# Mutating a minibinder against a Halodesulfovibrio DUF1499 protein

The target is a DUF1499 domain-containing protein from Halodesulfovibrio.

Target sequence: MTSKDSNYTATTLDKTMEVDTSDSVLSPCPVSPNCVCSKLPQEDSHYVEPLVPKASTLAVFPKLVEYVQQLPKAELEEKASHYVRVSIRSMFLGFTDDLELFFAGDKIHVRSASRTGWYDFGVNRRRVESIRRYMENELDR

Starting binder: MPPLSEREVIRIVLRVAAANGVDSEQLRAIARIWLYNFNGEPERYEAALASLSDDDRRQYERLMRELA

A model of the two together, with the target as the first chain:
């Protein structure tokens, strides 16, 4: 992750922290249905709600970063102060999914998408909802 | 990611089918459907899936859920 010449600004966060090398932190979804992302309009079929804890989002985000790294078959691909990407693999199916979290101050944006194929049988959406439930049940205290 | 060859798909499907009890005649159909999905060919996928009986389609869907 490499900072551009400007820091991404959230007035309550450390403005000197380096932001991802990408000006767009989460890419939009392709046309295929095997992608969900919270940085899309709500009417988009790929839309999923961002993760919004009742507790401090700043306090919850690092705990979520640790949690997603512990998911079965998860491998850390990239980690920065406000961003994490893990890949999640199936040995027998040959699919690899990317799960991304981005801290945006009052919410945590999420993207879960398969690298290959067309249909994911709802796996990416279910993964995000499972993470949401974990956050609500275990981290919102 | 490059497309998997038919031989590679068959090998993967055979390994999974042995774990799930799918007979050999169903394996080629399932492998073809899986390959069309994996390679992003939705029209071929839908046509192949529609040619299955309701029971075979349900078994395919169960297998895909177990692999996910």
């Amino acid at each position: 992750m490499t900072s551009k010449d400007s820091n991404y600004t959230a007035t309550t966060l450390d403005k000197t922290m380096e932001v991802d090398t990408s000006d767009s932190v989460l890419s939009p979804c392709p046309v295929s249905p095997n992608c969900v992302c919270s940085k899309l309009p709500q009417e988009d079929s790929h839309y999923v709600e961002p993760l919004v804890p009742k507790a401090s989002t700043l306090a919850v985000f690092p705990k979520l970063v640790e949690y997603v790294q512990q998911l079965p078959k998860a491998e850390l691909e990239e980690k920065a102060s406000h961003y994490v990407r893990v890949s999640i693999r199936s040995m027998f199916l040959g699919f690899t999914d990317d799960l991304e979290l981005f801290f945006a101050g009052d919410k945590i944006h999420v993207r879960s998408a398969s690298r290959t194929g067309w249909y994911d049988f709802g796996v990416n959406r279910r993964r995000v909802e499972s993470i949401r439930r974990y956050m609500e049940n275990e981290l919102d205290r | 990611m490059p497309p998997l060859s038919e031989r590679e798909v068959i090998r993967i499907v055979l390994r999974v089918a042995a774990a799930n009890g799918v007979d050999s005649e169903q394996l080629r159909a399932i492998a073809r459907i899986w390959l069309y999905n994996f390679n992003g060919e939705p029209e071929r996928y839908e046509a192949a899936l529609a040619s299955l009986s309701d029971d075979d389609r349900r078994q395919y869907e169960r297998l895909m859920r177990e692999l996910a």

All structures and binding effects here are predicted from computer models, not measured.

## Step 1: Q26L, F38L, P42G

Problem: What follows from Q26L and F38L in binder helix 2, with P42G in helix 3?

Solution: Predicted binding improves greatly, making this design the incumbent, the one to beat. The start has no reliable pose; now L38 rests against target F95, G42 grazes target W118, and L26 makes no lasting contact. Removing proline may relieve backbone strain, but no mutation can take sole credit.

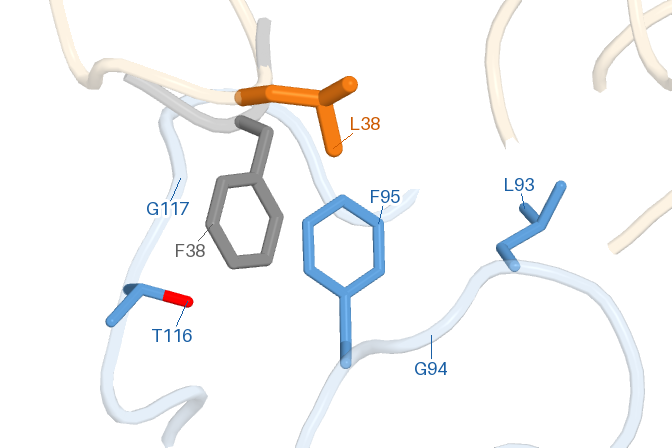
F38L near target L93, F95 and G117, with the old side chain gray, the new orange and target residues blue. In every panel, a dashed line is a polar contact in that particular model; the text follows the consensus of the predictions, so the two can differ.

## Step 2: N37I, L38M, E46Q

Problem: How do N37I and L38M in helix 2 fare alongside E46Q in helix 3?

Solution: They come out far behind in the prediction. In the incumbent, N37 hydrogen-bonds to the backbone of target W118 and Y119, L38 meets target F95, and E46 hydrogen-bonds to target W118. The variant cannot be placed reliably, perhaps because those polar contacts are disturbed.

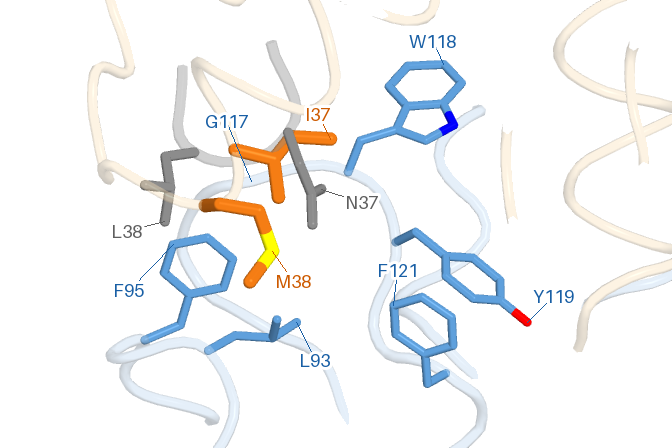
N37I and L38M beside target F95, W118 and Y119.

## Step 3: V16P, G40S

Problem: What do V16P in helix 1 and G40S in a loop do?

Solution: They are predicted to weaken binding sharply, leaving no convincing pose. V16 has no regular target partner, while G40 skims target G117 and W118. Proline could break the helix, or serine could hinder a turn suited to glycine.

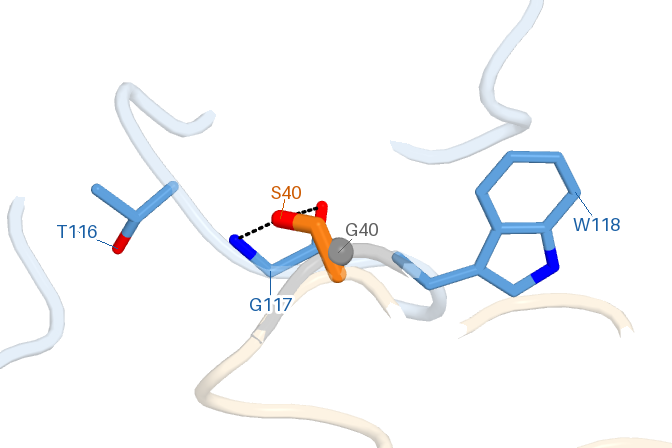
G40S near target T116, G117 and W118.

## Step 4: L49V, L63I

Problem: Does exchanging leucines through L49V in helix 3 and L63I in helix 4 matter?

Solution: The pair is expected to enhance affinity and is kept. Neither position steadily touches the target before or after, so contacts do not explain the gain.

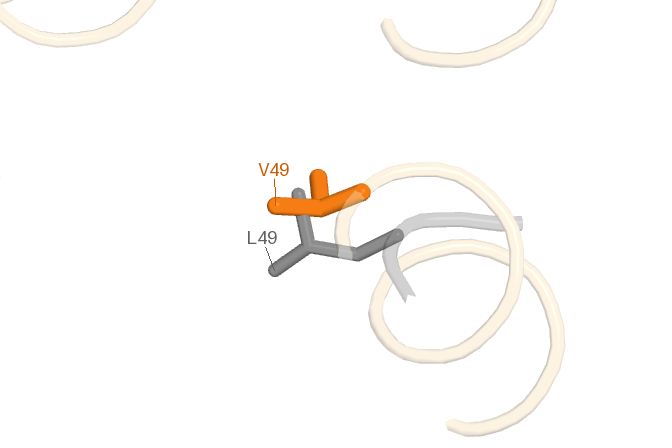
L49V, with no target residue near enough to draw.

## Step 5: G42N, R65D, A68D

Problem: What comes of G42N with two aspartates, R65D in helix 4 and A68D at the C-terminus?

Solution: Predicted binding is greatly reduced, with no dependable pose. The incumbent's R65 lies near target R126, so charge reversal might seem attractive. However, A68D puts charge where alanine meets target F121, and G42N adds bulk beside target W118; either could outweigh any benefit.

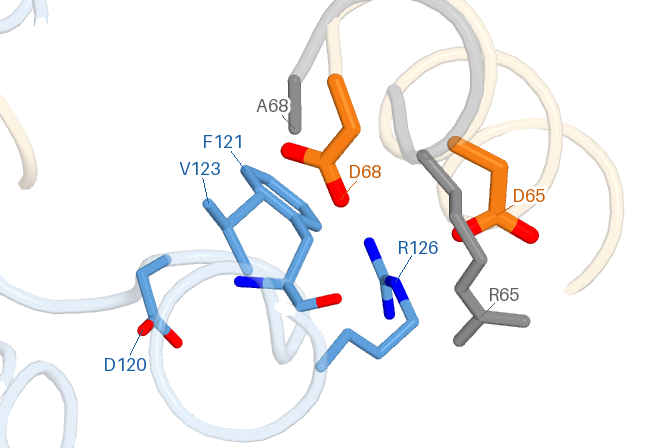
A68D and R65D overlaid on the incumbent's pose, near target D120, F121, V123 and R126.

## Step 6: L4I, G42W, Y45M

Problem: How does L4I in the N-terminal loop combine with G42W and Y45M in helix 3?

Solution: The variant is far inferior by the score and lacks a reliable pose. L4 only brushes target F92 and L93, but Y45 lies against target W118 and Y119. Losing that ring, or crowding position 42 with tryptophan, may be responsible.

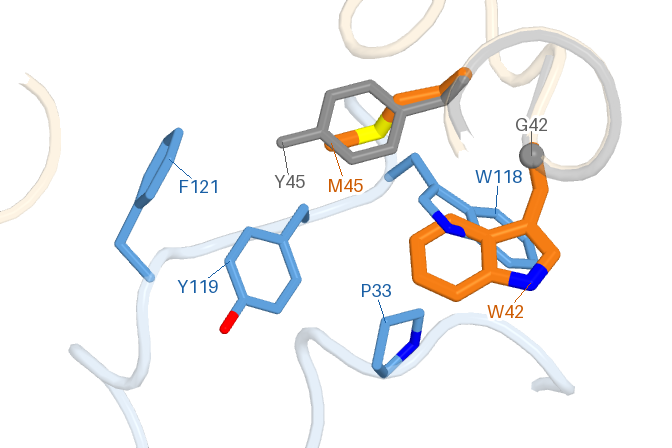
Y45M and G42W overlaid on the incumbent's pose, near target P33, W118 and Y119.

## Step 7: W34Y, N37Q

Problem: What is the effect of the conservative helix 2 mutations W34Y and N37Q?

Solution: They are expected to reduce affinity greatly, and no trustworthy pose emerges. W34 spans target L93, F95 and F121, which a smaller ring may cover poorly. Glutamine's extra length could also misplace the amide beside the backbone of target W118 and Y119.

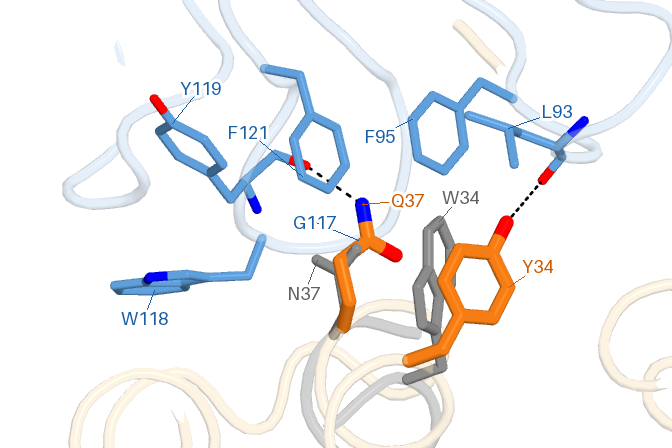
N37Q and W34Y among target L93, F95, W118, Y119 and F121.

## Step 8: L4K, L27R

Problem: What happens when L4K and L27R add positive charge to the N-terminal loop and helix 2?

Solution: Predicted binding is essentially unchanged, so the incumbent stays. K4 leans on target F92 and binder M1 gains a backbone hydrogen bond to target R89, without evident net benefit. Position 27 still has no steady target contact.

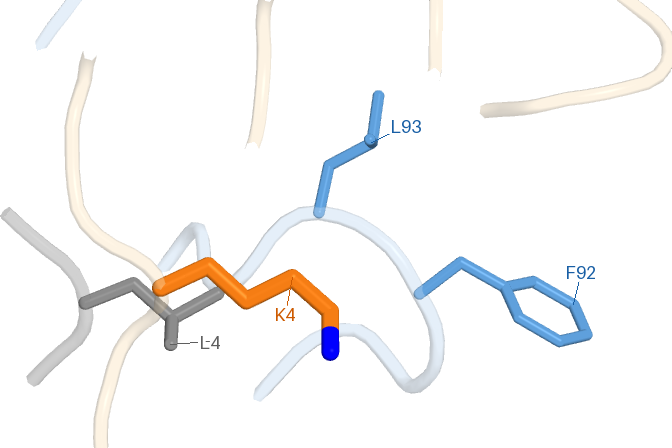
L4K beside target F92 and L93.

## Step 9: M64S

Problem: How does the design respond to a small polar residue, M64S, in helix 4?

Solution: M64S is predicted to strengthen binding and joins the incumbent. Serine keeps methionine's contact with target F121, and binder R65 now reaches that ring too. The smaller side chain may let the helix settle more snugly.

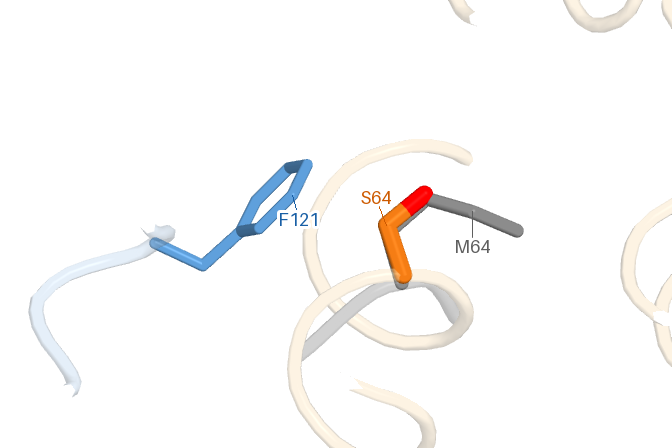
M64S beside target F121.

## Step 10: Y45Q, R65H

Problem: Where do Y45Q in helix 3 and R65H in helix 4 leave the design?

Solution: It falls far behind in the prediction. Q45 scarcely reaches target W118 and Y119, which tyrosine covers. H65 retains target F121 and hydrogen-bonds to its backbone but leaves target R126, while binder L67 loses target L93. The lost packing may outweigh the new bond.

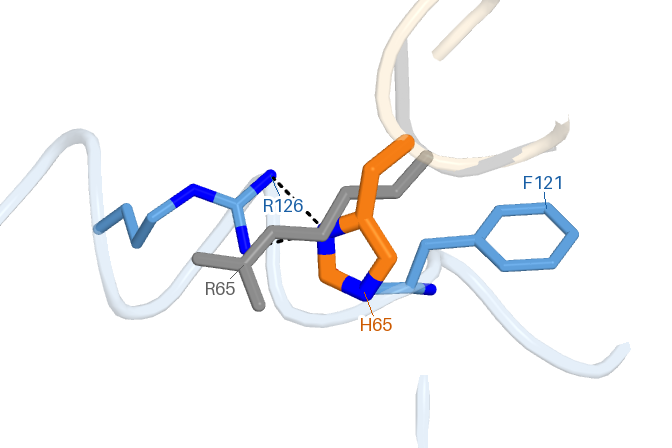
R65H near target F121 and R126.

## Step 11: R65L, L67I

Problem: What do the aliphatic replacements R65L and L67I do in helix 4?

Solution: Predicted binding drops steeply. L65 removes the positive charge near target R126 but hardly reaches it or target F121. I67 keeps target L93 and loses target F92. Binder P3 gains target G94 as binder L4 and I12 leave target L93, suggesting a wider shift in fit.

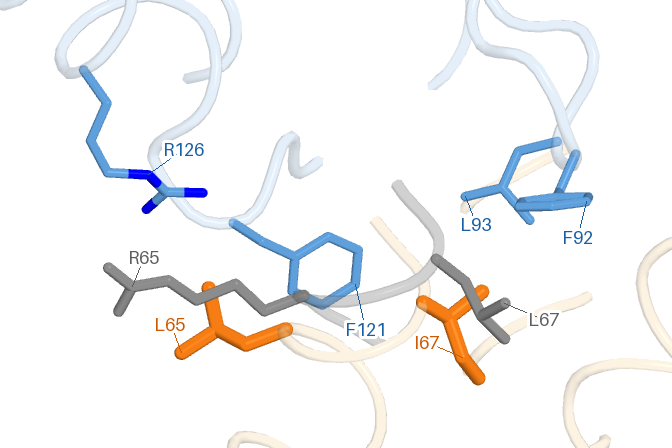
R65L and L67I with target F92, L93, F121 and R126.

## Step 12: M1Q, N37T

Problem: How does M1Q at the N-terminus fare with N37T in helix 2?

Solution: By the score, the pair is far inferior. Position 1 trades a faint contact with target R89 for one with target T96. T37 preserves the hydrogen bonds and adds target F121, but binder W34 swaps target F95 for F92, binder I12 loses target L93, and binder Y60 loses target F121. Keeping the hydrogen bonds is apparently not enough.

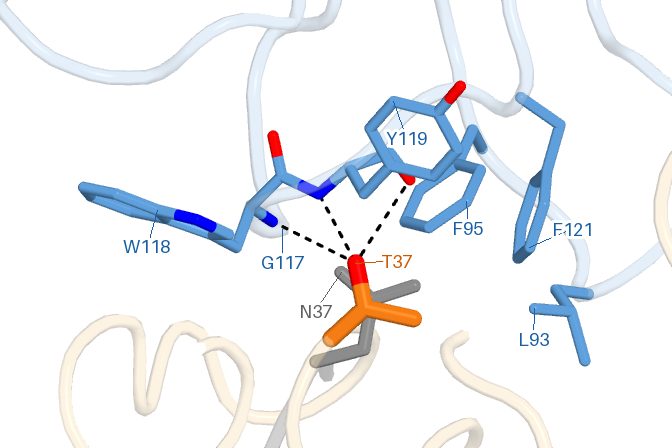
N37T near target F95, W118, Y119 and F121.

## Step 13: W34F, Y45F, E46D

Problem: What results from trimming helices 2 and 3 with W34F, Y45F and E46D?

Solution: Expected affinity is much reduced. F34 holds target L93 and F121 but loses target F95, and the shorter D46 loses the hydrogen bond to target W118. Binder R65 and L67 also release target F121 and L93, respectively. F45 retains tyrosine's partners, making it the least obvious cause.

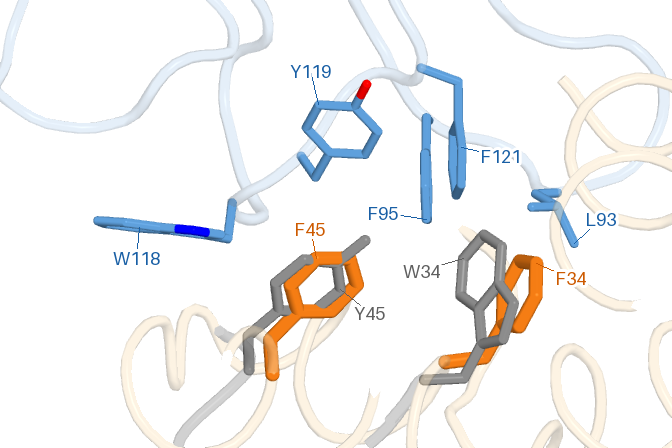
W34F and Y45F with target L93, F95, W118, Y119 and F121.

## Step 14: M1R

Problem: Does M1R at the N-terminus make a difference?

Solution: The prediction is about level, and the incumbent stands. Methionine only grazes target R89; arginine sits near the positive target residues K73 and R89. A mobile terminus may tolerate that repulsion.

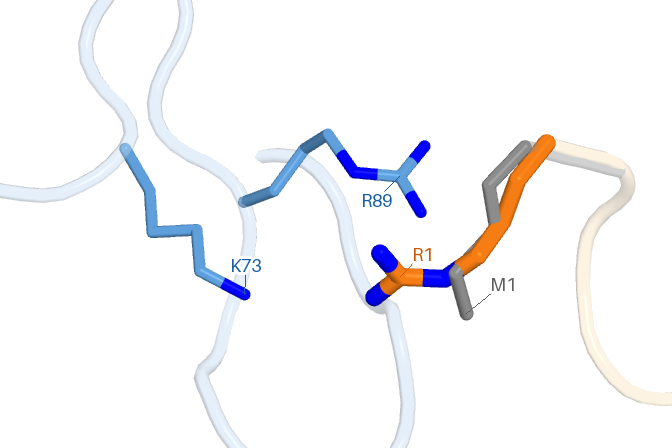
M1R near target K73 and R89.

## Step 15: N37E, Y45F

Problem: What if N37E in helix 2 accompanies Y45F in helix 3?

Solution: Together they are predicted to weaken binding greatly, with no credible pose. F45 maintains contact with target W118 and Y119 in step 13, so suspicion falls on glutamate, which cannot donate side-chain hydrogen bonds as asparagine can. Neither mutation is tested alone.

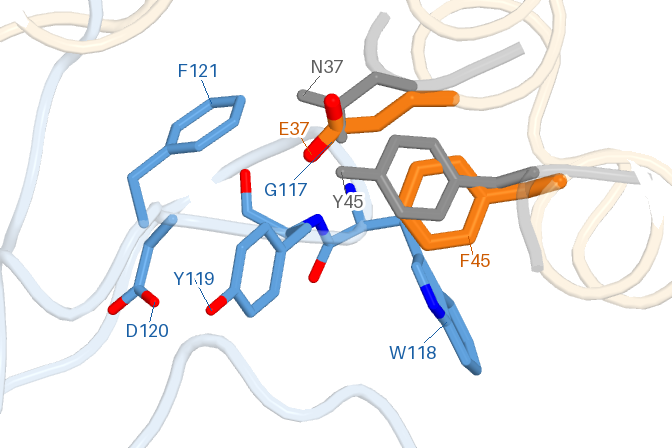
N37E and Y45F overlaid on the incumbent's pose, near target W118, Y119 and D120.

## Step 16: M1F, N37K, E46Q

Problem: How do the terminal M1F and the helical N37K and E46Q perform together?

Solution: They come out far behind in the prediction, without a settled pose. M1 is marginal to the interface, whereas N37 and E46 both hydrogen-bond to target W118, so changing those two is the likelier cause.

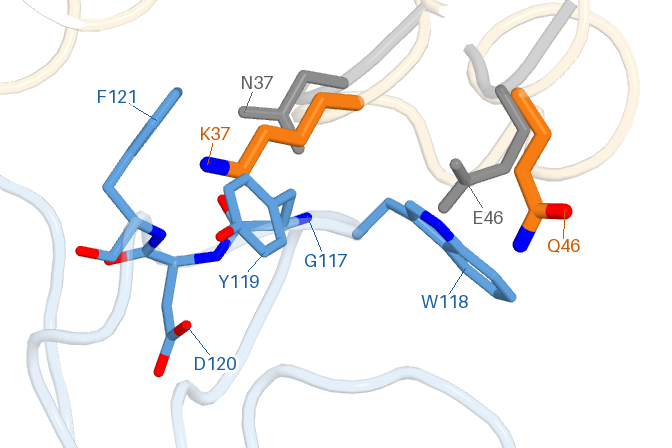
N37K and E46Q overlaid on the incumbent's pose, near target W118, Y119 and D120.

## Step 17: L38I, A68V

Problem: What do L38I in helix 2 and A68V at the C-terminus bring?

Solution: Predicted binding is improved, and both are kept. V68 retains alanine's contact with target F121 and adds target V123. I38 only brushes target F95 and G117, where leucine sits against F95. The added valine contact is a plausible cause, though it is not isolated.

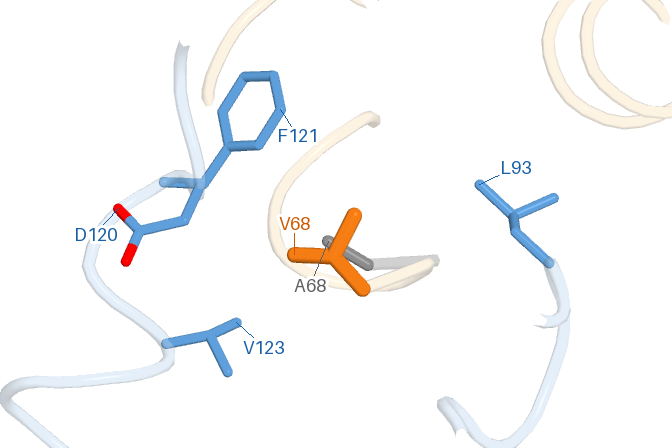
A68V near target F121 and V123.

## The resulting design

The best design carries Q26L, F38I, P42G, L49V, L63I, M64S and A68V. It has a confidently modelled interface and is far ahead of the start in the prediction.

Final binder: MPPLSEREVIRIVLRVAAANGVDSELLRAIARIWLYNINGEGERYEAAVASLSDDDRRQYERISRELV

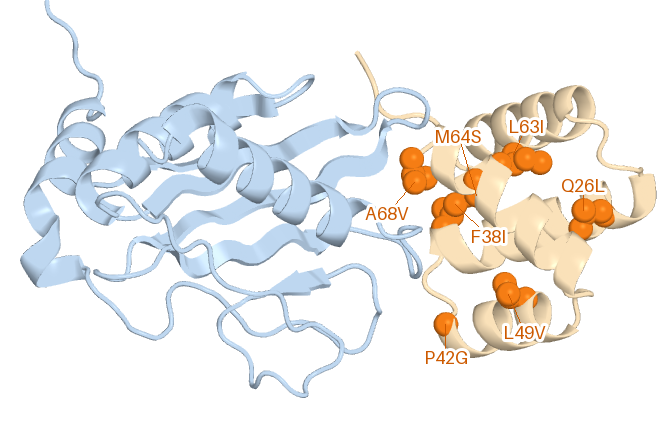
The final complex, with the target pale blue, the binder pale orange and side chains that differ from the start as orange spheres.

## What this target wants

The predictions favor hydrophobic cover for target F92, L93 and F95, supplied by binder L4, V9, I12, V13, L67 and the broad ring of W34. At target W118 and Y119, they favor a short amide at binder position 37, an aromatic ring at 45 and a hydrogen-bonding glutamate at 46. Around target F121, they favor binder Y60, a small serine at 64, a long arginine at 65 and a nonpolar valine at 68.

Designs fare poorly in the predictions when they replace N37 or R65, shrink W34 or E46, remove the ring at 45, replace G42, put proline in helix 1 or place aspartate at 68. These warnings all come from combined mutations, so each individual cost remains uncertain.